Client: My target is a plasmid stabilization system protein from Pirellulales, and my binder is an antibody Fv.

Target: MAKVVWSEEALDWMQLIDSYLGEVSPQAAVRTLEGILQQVEMLGDHPRIGGRLPKWDPREVRSKLYGKYQIIYEVDADDGVRVLAVIHGAMDIRRMRF

Starting binder: VH: QVQLVQSGAEVKKPGESVKVSCKASGYTIKHYNIHWVRQAPGQGLEWMGWIVPSNGKTQYNEKFKGRVTITADKSTSTAYMELSSLRSEDTAVYYCARFFVLDYYWGQGTTVTVSS VL: DIQMTQSPSSLSASVGDRVTITCKASQNIDKYLAWYQQKPGKAPKLLISSASTLASGVPSRFSGSGSGTDFTLTISSLQPEDFATYFCQQYNKYPLTFGQGTKVEIK

Co-folded model of the target and the binder:
Amino acid sequence: MAKVVWSEEALDWMQLIDSYLGEVSPQAAVRTLEGILQQVEMLGDHPRIGGRLPKWDPREVRSKLYGKYQIIYEVDADDGVRVLAVIHGAMDIRRMRF
Amino acid sequence: QVQLVQSGAEVKKPGESVKVSCKASGYTIKHYNIHWVRQAPGQGLEWMGWIVPSNGKTQYNEKFKGRVTITADKSTSTAYMELSSLRSEDTAVYYCARFFVLDYYWGQGTTVTVSS
Amino acid sequence: DIQMTQSPSSLSASVGDRVTITCKASQNIDKYLAWYQQKPGKAPKLLISSASTLASGVPSRFSGSGSGTDFTLTISSLQPEDFATYFCQQYNKYPLTFGQGTKVEIK
């Protein structure tokens, strides 16, 4: 059973972050993306460490902060993690669909 | 699977321009930085610049600033590099590339030959 | 601009040999260095990122080490498919720059 799966949207967010940060600082982009990847790996081991987002109930959608970013993910019945988005903390998550 | 497919080889005379295309498949180009790198025969690699397709912003190696123009068309997932006022030393293989922590990928290369 | 200097420019080796290639940056680039393999007529192929992280599908005989200004690519037991040119590349800051390459040839 796969521990962590990335949605296409989540990969697009990672690529957008890479583009945004890499515009002036390629090392900042790499550092940030590696940090997010490490957090996602940790979610595979501890799926419920992030706070629950009740809007999507009964789907178990959670948020884990990393710096200015939120890792939005879903936990399935087998404790598998599916990363839904990686967003900048100022964005209004309530307007997003997954 | 991600692929970057470039336009075919070009033969040019000094003073002319060349425009090389780089089409992305397997992902949407709009969010990806696309880099251009060239390699003269028997030489090392030289970074020319990049584009942020989402906002069209570019950054150029000062060596080429004024002669290179990098653009992107998000609707066709295609990036372009145009080099003007060609000289014989511009003879090289031109690559587009994606440098991203989750993957690094290069186009197949486009040979540009500048000769009289 | 950050200059990347590779050593040696070329070397001859036999299958089974341990091969070491070095890359020196003109200023501190932390760990933001990649190693590529390039065969004639082909685009470069990523071997190592972040100085020591092996790229997907790359055999474990390849390893990278170093940080700051001094970096090393090691091939523990050279195979026939490893005869190629190897480049380092820094991505600490723009412009991105490459080493001049090290050609690994059959002895």
């Amino acid at each position: 059973m796969a521990k962590v799966v990335w949605s296409e949207e989540a990969l697009d967010w990672m690529q957008l972050i890479d583009s945004y940060l890499g515009e002036v600082s390629p090392q900042a982009a790499v550092r940030t993306l590696e940090g997010i990847l490490q957090q996602v790996e940790m979610l595979g081991d501890h799926p419920r460490i992030g706070g629950r987002l009740p809007k999507w109930d009964p789907r178990e959608v959670r948020s884990k902060l990393y710096g200015k970013y939120q890792i939005i993910y879903e936990v399935d019945a087998d404790d598998g993690v599916r990363v839904l988005a990686v967003i900048h903390g100022a964005m209004d998550i309530r307007r997003m669909r997954f | 699977q991600v692929q970057l497919v470039q336009s075919g080889a070009e033969v040019k005379k000094p003073g002319e321009s060349v425009k090389v295309s780089c089409k992305a498949s397997g992902y949407t180009i709009k969010h990806y930085n696309i880099h251009w790198v060239r390699q003269a025969p028997g030489q090392g690699l030289e970074w020319m610049g990049w584009i942020v397709p989402s906002n069209g912003k570019t950054q150029y190696n000062e060596k080429f600033k004024g002669r290179v123009t990098i653009t992107a068309d998000k609707s066709t997932s295609t990036a372009y590099m145009e080099l003007s006022s060609l000289r014989s030393e511009d003879t090289a293989v031109y690559y587009c590339a994606r440098f991203f922590v989750l993957d690094y990928y290069w186009g197949q290369g486009t040979t540009v030959t500048v000769s009289s | 601009d950050i200059q990347m200097t590779q050593s040696p420019s070329s070397l001859s080796a036999s299958v089974g040999d341990r091969v070491t290639i070095t890359c020196k940056a003109s200023q501190n680039i932390d760990k933001y260095l990649a190693w590529y393999q390039q065969k004639p007529g082909k685009a470069p192929k990523l071997l190592i990122s972040s100085a020591s992280t092996l790229a997907s599908g790359v055999p474990s005989r390849f390893s990278g080490s170093g940080s700051g200004t001094d970096f090393t690519l090691t091939i523990s037991s050279l195979q026939p498919e490893d005869f190629a040119t190897y480049f380092c590349q820094q991505y600490n800051k723009y412009p991105l720059t490459f080493g001049q390459g090290t050609k690994v040839e059959i002895k």

Where is the site?

Consultant: On two helical stretches and the turn between them, roughly target Asp12 to Leu37. Binder residues carry H: or L: for the heavy or light chain, numbered sequentially along each; unprefixed residues are the target's. Every complex here is a model, and every outcome a prediction rather than a measurement. Each variant is compared with the parent, the best design so far.

Client: In CDR-L1, L:Lys31 forms a salt bridge with target Glu34, and L:Tyr32 rests against Gln27 and Val30. Do asparagine in place of L:Lys31 and phenylalanine in place of L:Tyr32 make the binder stickier?

Consultant: No, it is predicted to be about equally sticky, so the parent stays. The salt bridge goes, and L:Phe32 meets Gln27 and Arg31. New heavy-chain hydrogen bonds to Asp12, Gln15 and Asp18 may offset the loss.

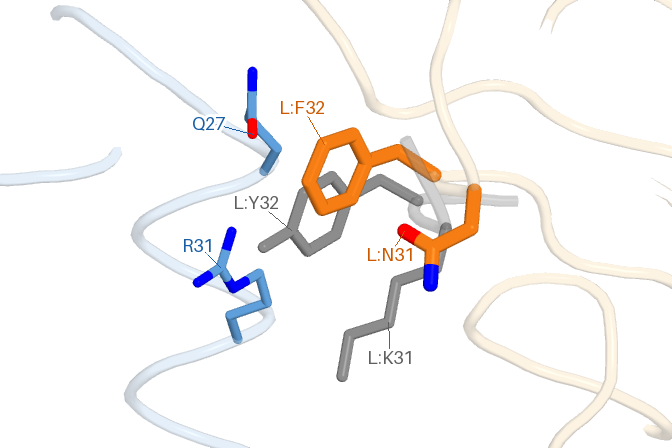
Asparagine in place of L:Lys31 and phenylalanine in place of L:Tyr32, with old side chains gray, new ones orange, and target Gln27 and Arg31 blue. Throughout, dashed lines are the polar contacts of just the one model drawn; the text follows the consensus of the predictions, so the two can differ.

Client: H:Arg98 in CDR-H3 grazes Gln15. True or false: glutamine there, with asparagine in place of L:Tyr32 beside Gln27 and Val30, would cost some binding.

Consultant: False; predicted binding is retained. L:Asn32 hydrogen-bonds to Gln27, as does the L:Tyr91 backbone, while the Glu34 salt bridge is lost. The L:Tyr32 ring seems replaceable.

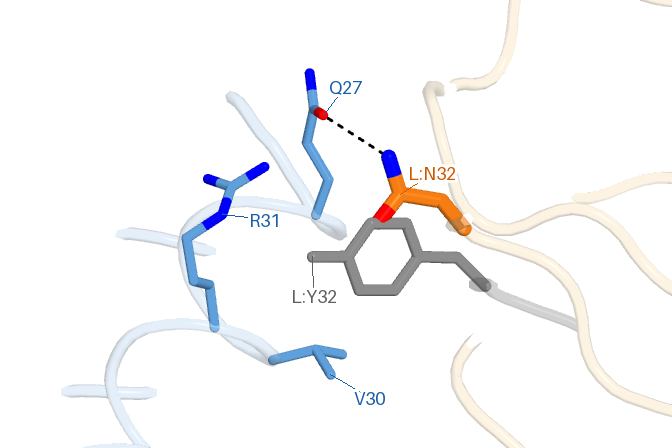
Asparagine in place of L:Tyr32, with target Gln27, Val30 and Arg31.

Client: H:Ser54 in CDR-H2 skims Leu16, and H:Phe100 in CDR-H3 lies against Met14, Gln15, Asp18 and Leu33. Does a variant with tryptophan and glutamine in their respective places gain or lose affinity?

Consultant: It loses predicted affinity and is dropped. No reliable pose emerges to show new contacts. Losing a ring that spans both helices could hurt, as could the tryptophan's bulk, but the two cannot be separated.

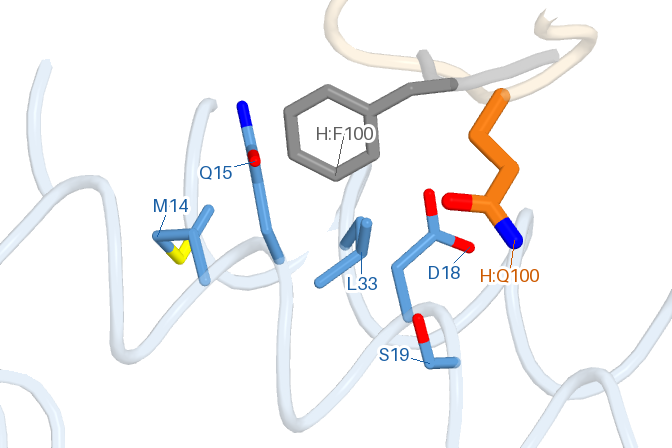
Glutamine in place of H:Phe100, with target Met14, Gln15, Asp18 and Leu33.

Client: L:Tyr91 in CDR-L3 leans on Val30. Is binding enhanced by arginine in its place?

Consultant: Yes, enhanced in the prediction, and this becomes the parent. L:Arg91 makes a backbone-to-backbone hydrogen bond with Gln27. The loop may settle better, but that bond appeared earlier without a gain, so the contacts don't fully explain this.

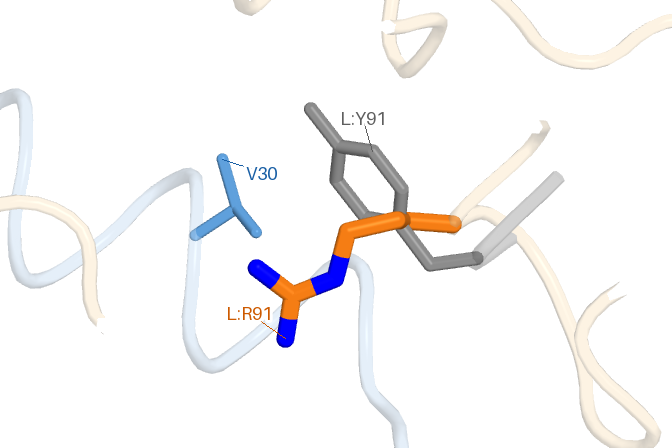
Arginine in place of L:Tyr91, with target Val30.

Client: H:Asn55 in CDR-H2 hydrogen-bonds to Glu23, and L:Ser50 in CDR-L2 to Glu34. With arginine in place of H:Asn55 and histidine in place of L:Ser50, does the variant retain less affinity?

Consultant: No, it is expected to retain about the same. H:Arg55 forms a salt bridge with Glu23 and L:His50 touches Glu34, but H:Lys57 and L:Lys31 lose their bridges to those glutamates. It looks like an even trade.

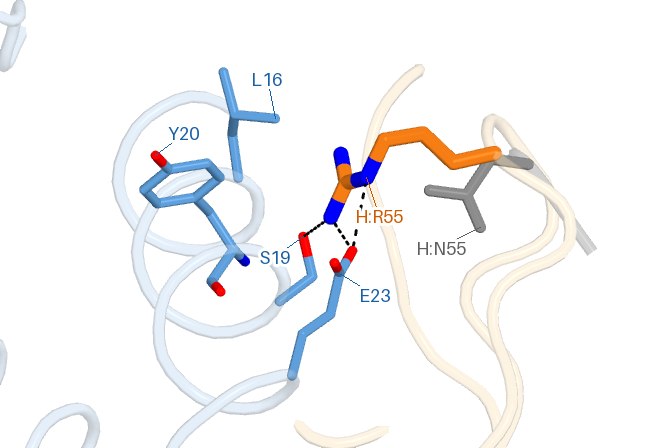
Arginine in place of H:Asn55, with target Leu16, Ser19, Tyr20 and Glu23.

Client: H:Phe99 in CDR-H3 just reaches Asp18, and L:Leu96 in CDR-L3 sits against Pro26. Do tyrosine in place of H:Phe99 and glutamate in place of L:Leu96 make a weaker or stronger partner?

Consultant: Apparently neither, as modelled. H:Tyr99 contacts Asp18 and makes a backbone hydrogen bond to Gln15, while L:Glu96 stays against Pro26. H:Leu102 gains Val30 and Glu34, but H:Phe100 exchanges Met14, Asp18 and Leu33 for Leu11, so the shifts may cancel.

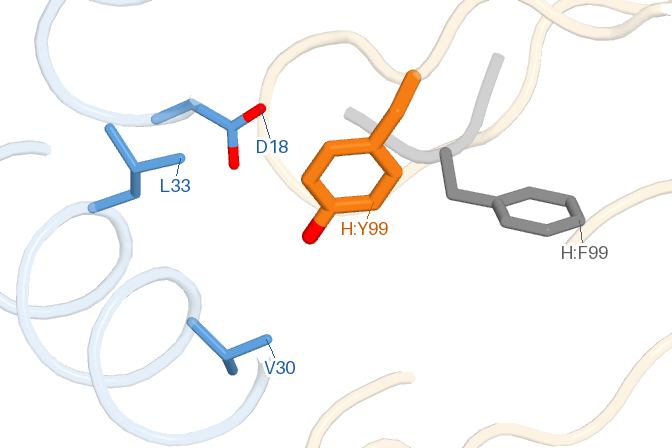
Tyrosine in place of H:Phe99, with target Asp18, Val30 and Leu33.

Client: H:Trp50 in CDR-H2 covers Gly22 and Glu23, and the parent's H:Phe100 touches Met14, Gln15, Asp18 and Leu33. Do phenylalanine in place of H:Trp50 and tyrosine in place of H:Phe100 make the binder stickier?

Consultant: Yes, stickier by prediction, and both swaps carry forward. H:Tyr100 keeps those neighbors, and H:Phe50 touches only Glu23. H:Val52 now reaches Glu23, H:Val101 reaches Glu34, and H:Asn33 hydrogen-bonds to the Ser19 backbone. The smaller H:Phe50 ring may allow a closer fit, though neither swap can take the credit alone.

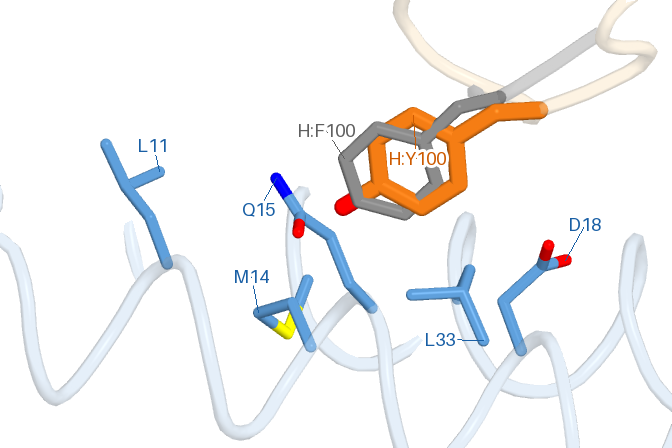
Tyrosine in place of H:Phe100, with target Met14, Gln15, Asp18 and Leu33.

Client: H:Tyr27 in CDR-H1 rests on Gln15. True or false: threonine in its place would cost some binding.

Consultant: False; computed binding is retained. H:Thr27 makes no lasting contact, suggesting that the ring contributes little.

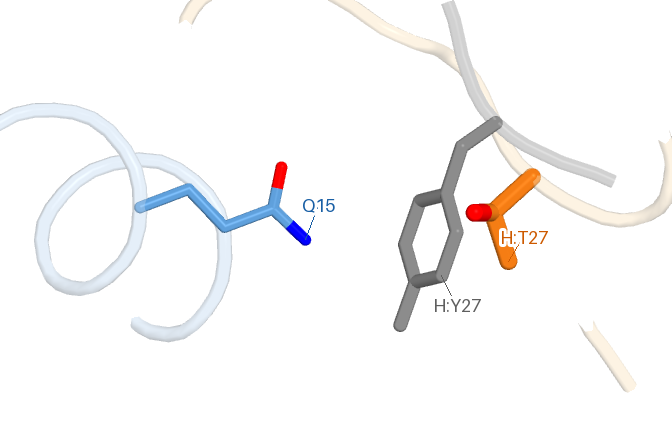
Threonine in place of H:Tyr27, with target Gln15.

Client: H:Leu102 in CDR-H3 touches Leu37. With tyrosine in its place, does the variant gain or lose affinity?

Consultant: It gains predicted affinity and becomes the parent. H:Tyr102 keeps Leu37, lies against Glu34 and hydrogen-bonds to it, while H:Val101 lets go of Glu34. Tyrosine probably suits this mixed patch by offering a ring to the leucine and a hydroxyl to the glutamate.

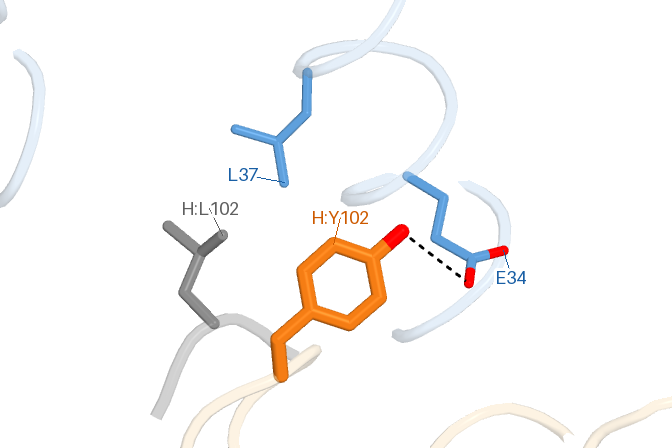
Tyrosine in place of H:Leu102, with target Glu34 and Leu37.

Client: H:Lys30 in CDR-H1 has no stable contact, while L:Leu96 meets Pro26. Is binding enhanced by arginine in place of H:Lys30 with glutamate in place of L:Leu96?

Consultant: No, predicted binding is essentially unaltered. H:Arg30 finds no partner, and L:Glu96 only brushes Pro26. New contacts from L:Arg91 to Pro26 and L:Tyr94 to Val24 may compensate.

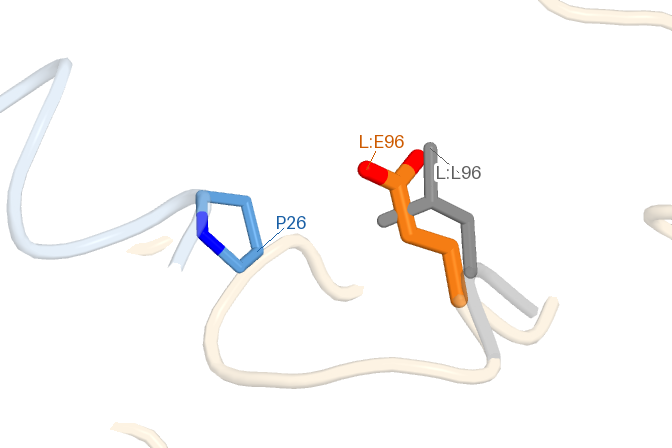
Glutamate in place of L:Leu96, with target Pro26.

Client: With only arginine in place of the unengaged H:Lys30, does the variant retain less affinity?

Consultant: No, it retains about the same in the model. H:Val101 regains Glu34, but H:Arg30 stays unengaged, so exchanging one positive side chain for another probably matters little here.

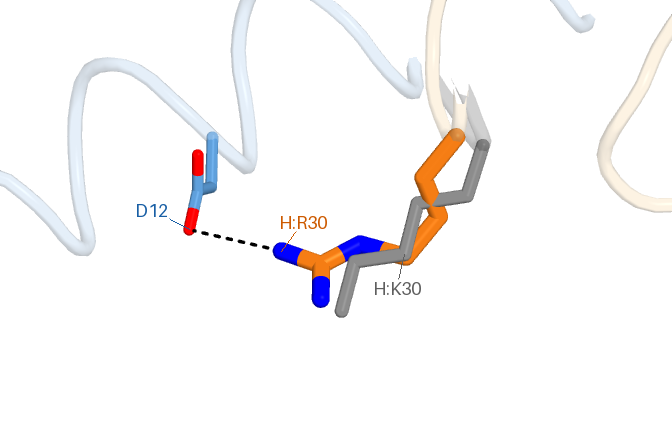
Arginine in place of H:Lys30, with target Asp12.

Client: L:Tyr94 in CDR-L3 lies over Gly22 and Pro26 and hydrogen-bonds to the Gly22 backbone; H:Phe99 grazes Asp18. Does isoleucine in place of each make a weaker or stronger partner?

Consultant: Far weaker, it appears from the prediction, and the parent stays. The pose is too uncertain to read. Losing tyrosine's hold near the turn is a plausible cause, but either swap could contribute.

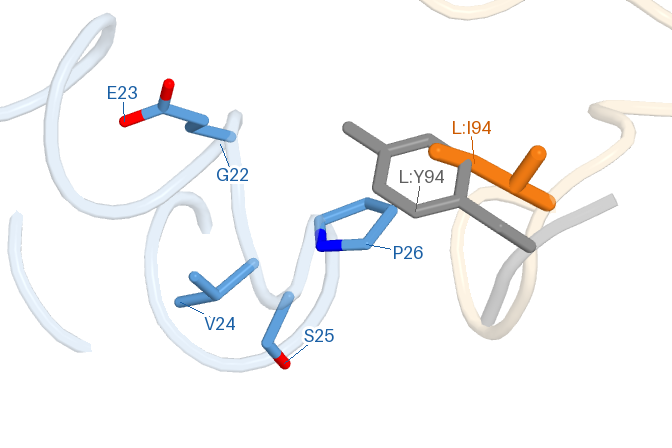
Isoleucine in place of L:Tyr94, with target Gly22 through Pro26.

Client: L:Lys93 in CDR-L3 skims Pro26. Does serine in its place make the binder stickier?

Consultant: No, about equally sticky, as computed. L:Ser93 skims Pro26 too, and H:Val101 picks up Glu34. Lysine's length and charge seem unnecessary there.

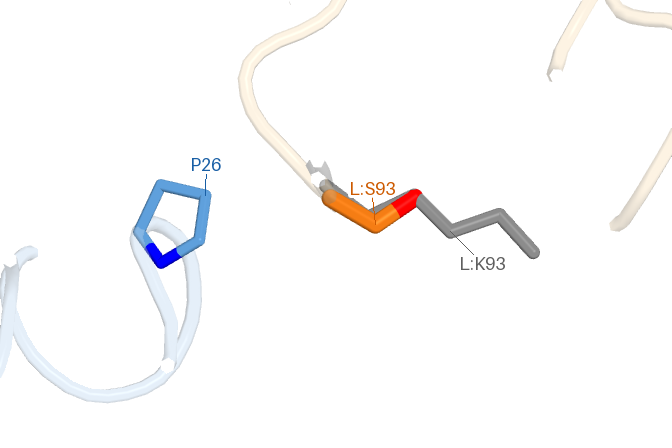
Serine in place of L:Lys93, with target Pro26.

Client: True or false: glutamate in place of L:Leu96, which sits against Pro26, would by itself cost some binding.

Consultant: False; modelled binding is retained. L:Glu96 hardly reaches Pro26, but L:Arg91 contacts it, L:Tyr94 adds Val24, and H:Val101 adds Glu34. Other residues seem to make up the difference.

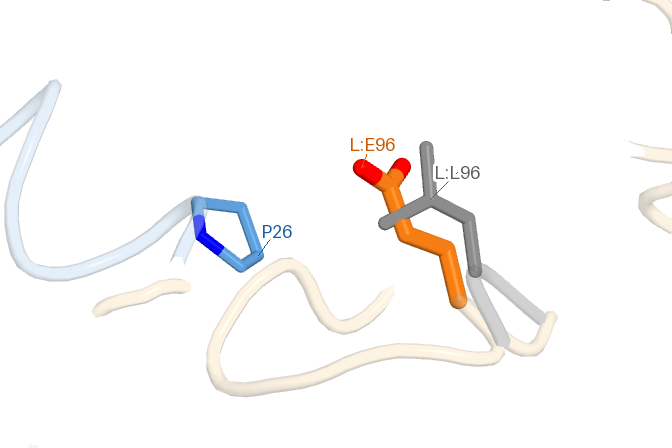
Glutamate in place of L:Leu96, with target Pro26.

Client: Take only valine in place of L:Tyr94, which covers Gly22 and Pro26 and bonds to the Gly22 backbone. Does that variant gain or lose affinity?

Consultant: It loses a great deal of predicted affinity. L:Val94 keeps Pro26 but loses both the packing and the hydrogen bond at Gly22. A short, branched side chain without a hydroxyl probably cannot do both jobs, which also fits the isoleucine result.

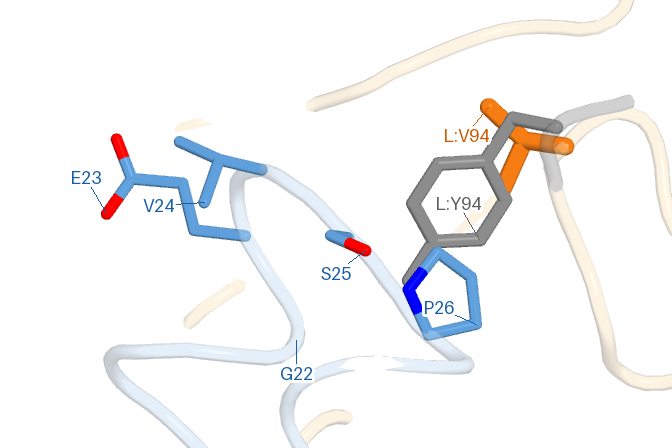
Valine in place of L:Tyr94, with target Gly22 through Pro26.

Client: L:Asn92 in CDR-L3 lightly touches Pro26 and Gln27. Is binding enhanced by phenylalanine in its place?

Consultant: No, essentially unaltered in the prediction. L:Phe92 settles against Gln27, but a ring on this polar side chain apparently adds little.

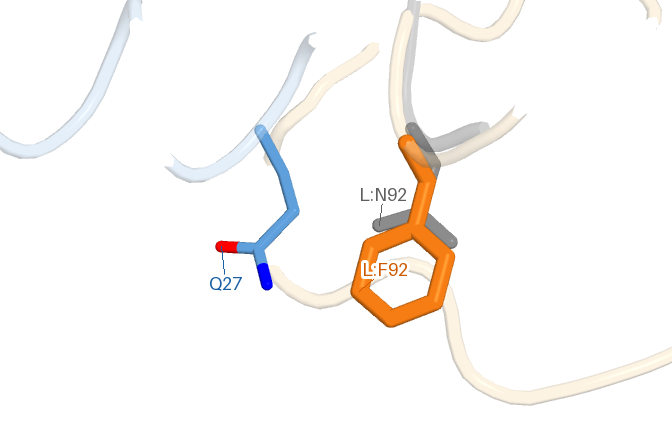
Phenylalanine in place of L:Asn92, with target Gln27.

Client: With aspartate in place of that same L:Asn92, does the variant retain less affinity?

Consultant: No, its expected affinity is about the same. L:Asp92 also meets Gln27, and L:Tyr94 adds Val24. The position seems to tolerate very different chemistry.

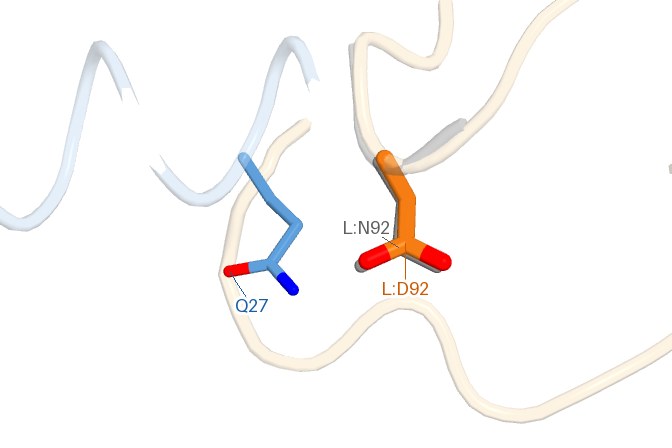
Aspartate in place of L:Asn92, with target Gln27.

Client: Combine arginine in place of H:Lys30, which has no steady partner, and serine in place of L:Lys93, which grazes Pro26. Is that a weaker or stronger binder?

Consultant: Apparently neither, by prediction. Contacts at both positions are unchanged, and a new hydrogen bond from H:His31 to Asp12 brings no evident gain. Both swaps seem peripheral, together as apart.

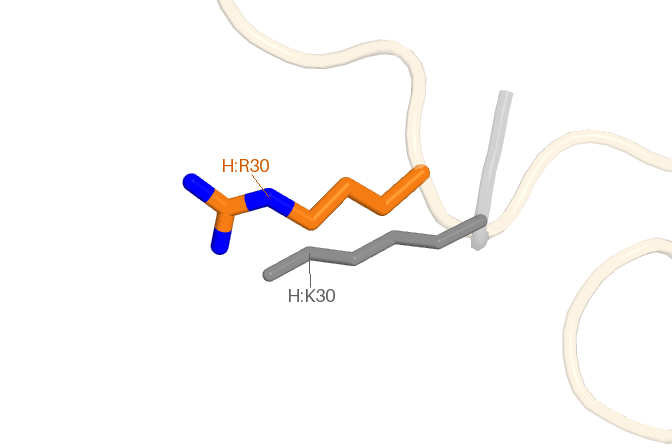
Arginine in place of H:Lys30, with no target residue near enough to draw.

Client: Which design is best overall?

Consultant: The one carrying L:Arg91, H:Phe50, H:Tyr100 and H:Tyr102. It is predicted to bind far better than the starting design, with moderate confidence in the modelled interface.

Its sequence: VH: QVQLVQSGAEVKKPGESVKVSCKASGYTIKHYNIHWVRQAPGQGLEWMGFIVPSNGKTQYNEKFKGRVTITADKSTSTAYMELSSLRSEDTAVYYCARFYVYDYYWGQGTTVTVSS VL: DIQMTQSPSSLSASVGDRVTITCKASQNIDKYLAWYQQKPGKAPKLLISSASTLASGVPSRFSGSGSGTDFTLTISSLQPEDFATYFCQQRNKYPLTFGQGTKVEIK

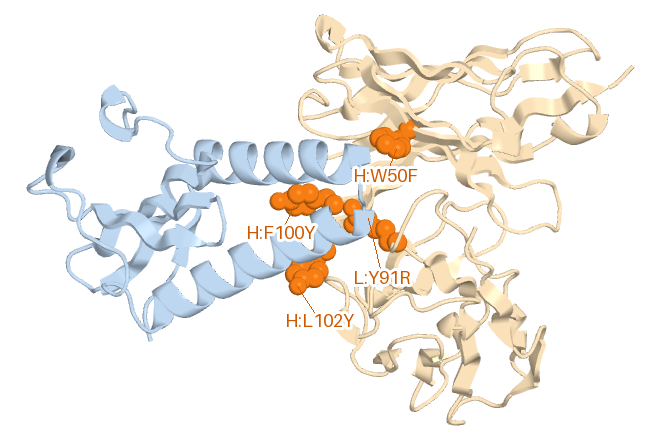
The whole final complex, with the target pale blue, the binder pale orange, and side chains that differ from the start as orange spheres.

Client: What does this target want from a binder?

Consultant: The predictions favor aromatic side chains that can also hydrogen-bond. The clearest cases are L:Tyr94, covering Gly22 and Pro26 while bonding to the Gly22 backbone, and H:Tyr102, spanning Glu34 and Leu37. They also favor L:Arg91, which ends up against Val30, though the reason is unclear, and the pairing of H:Phe50 at Glu23 with H:Tyr100 across Gln15, Asp18 and Leu33.

Around these, H:Val101 supplies a nonpolar contact with Leu33 and Leu37. Polar partners complete the interface: H:Tyr32 for Gln15, H:Asn33 for Ser19, H:Asn55 and H:Lys57 for Glu23, and L:Lys31 and L:Ser50 for Glu34. Several of the glutamate contacts can be traded without predicted cost, and the swaps at H:Tyr27, H:Lys30, L:Asn92, L:Lys93 and L:Leu96 make little difference.

Above all, the predictions argue against a branched aliphatic residue in place of L:Tyr94. They also disfavor glutamine at H:100 combined with tryptophan at H:54.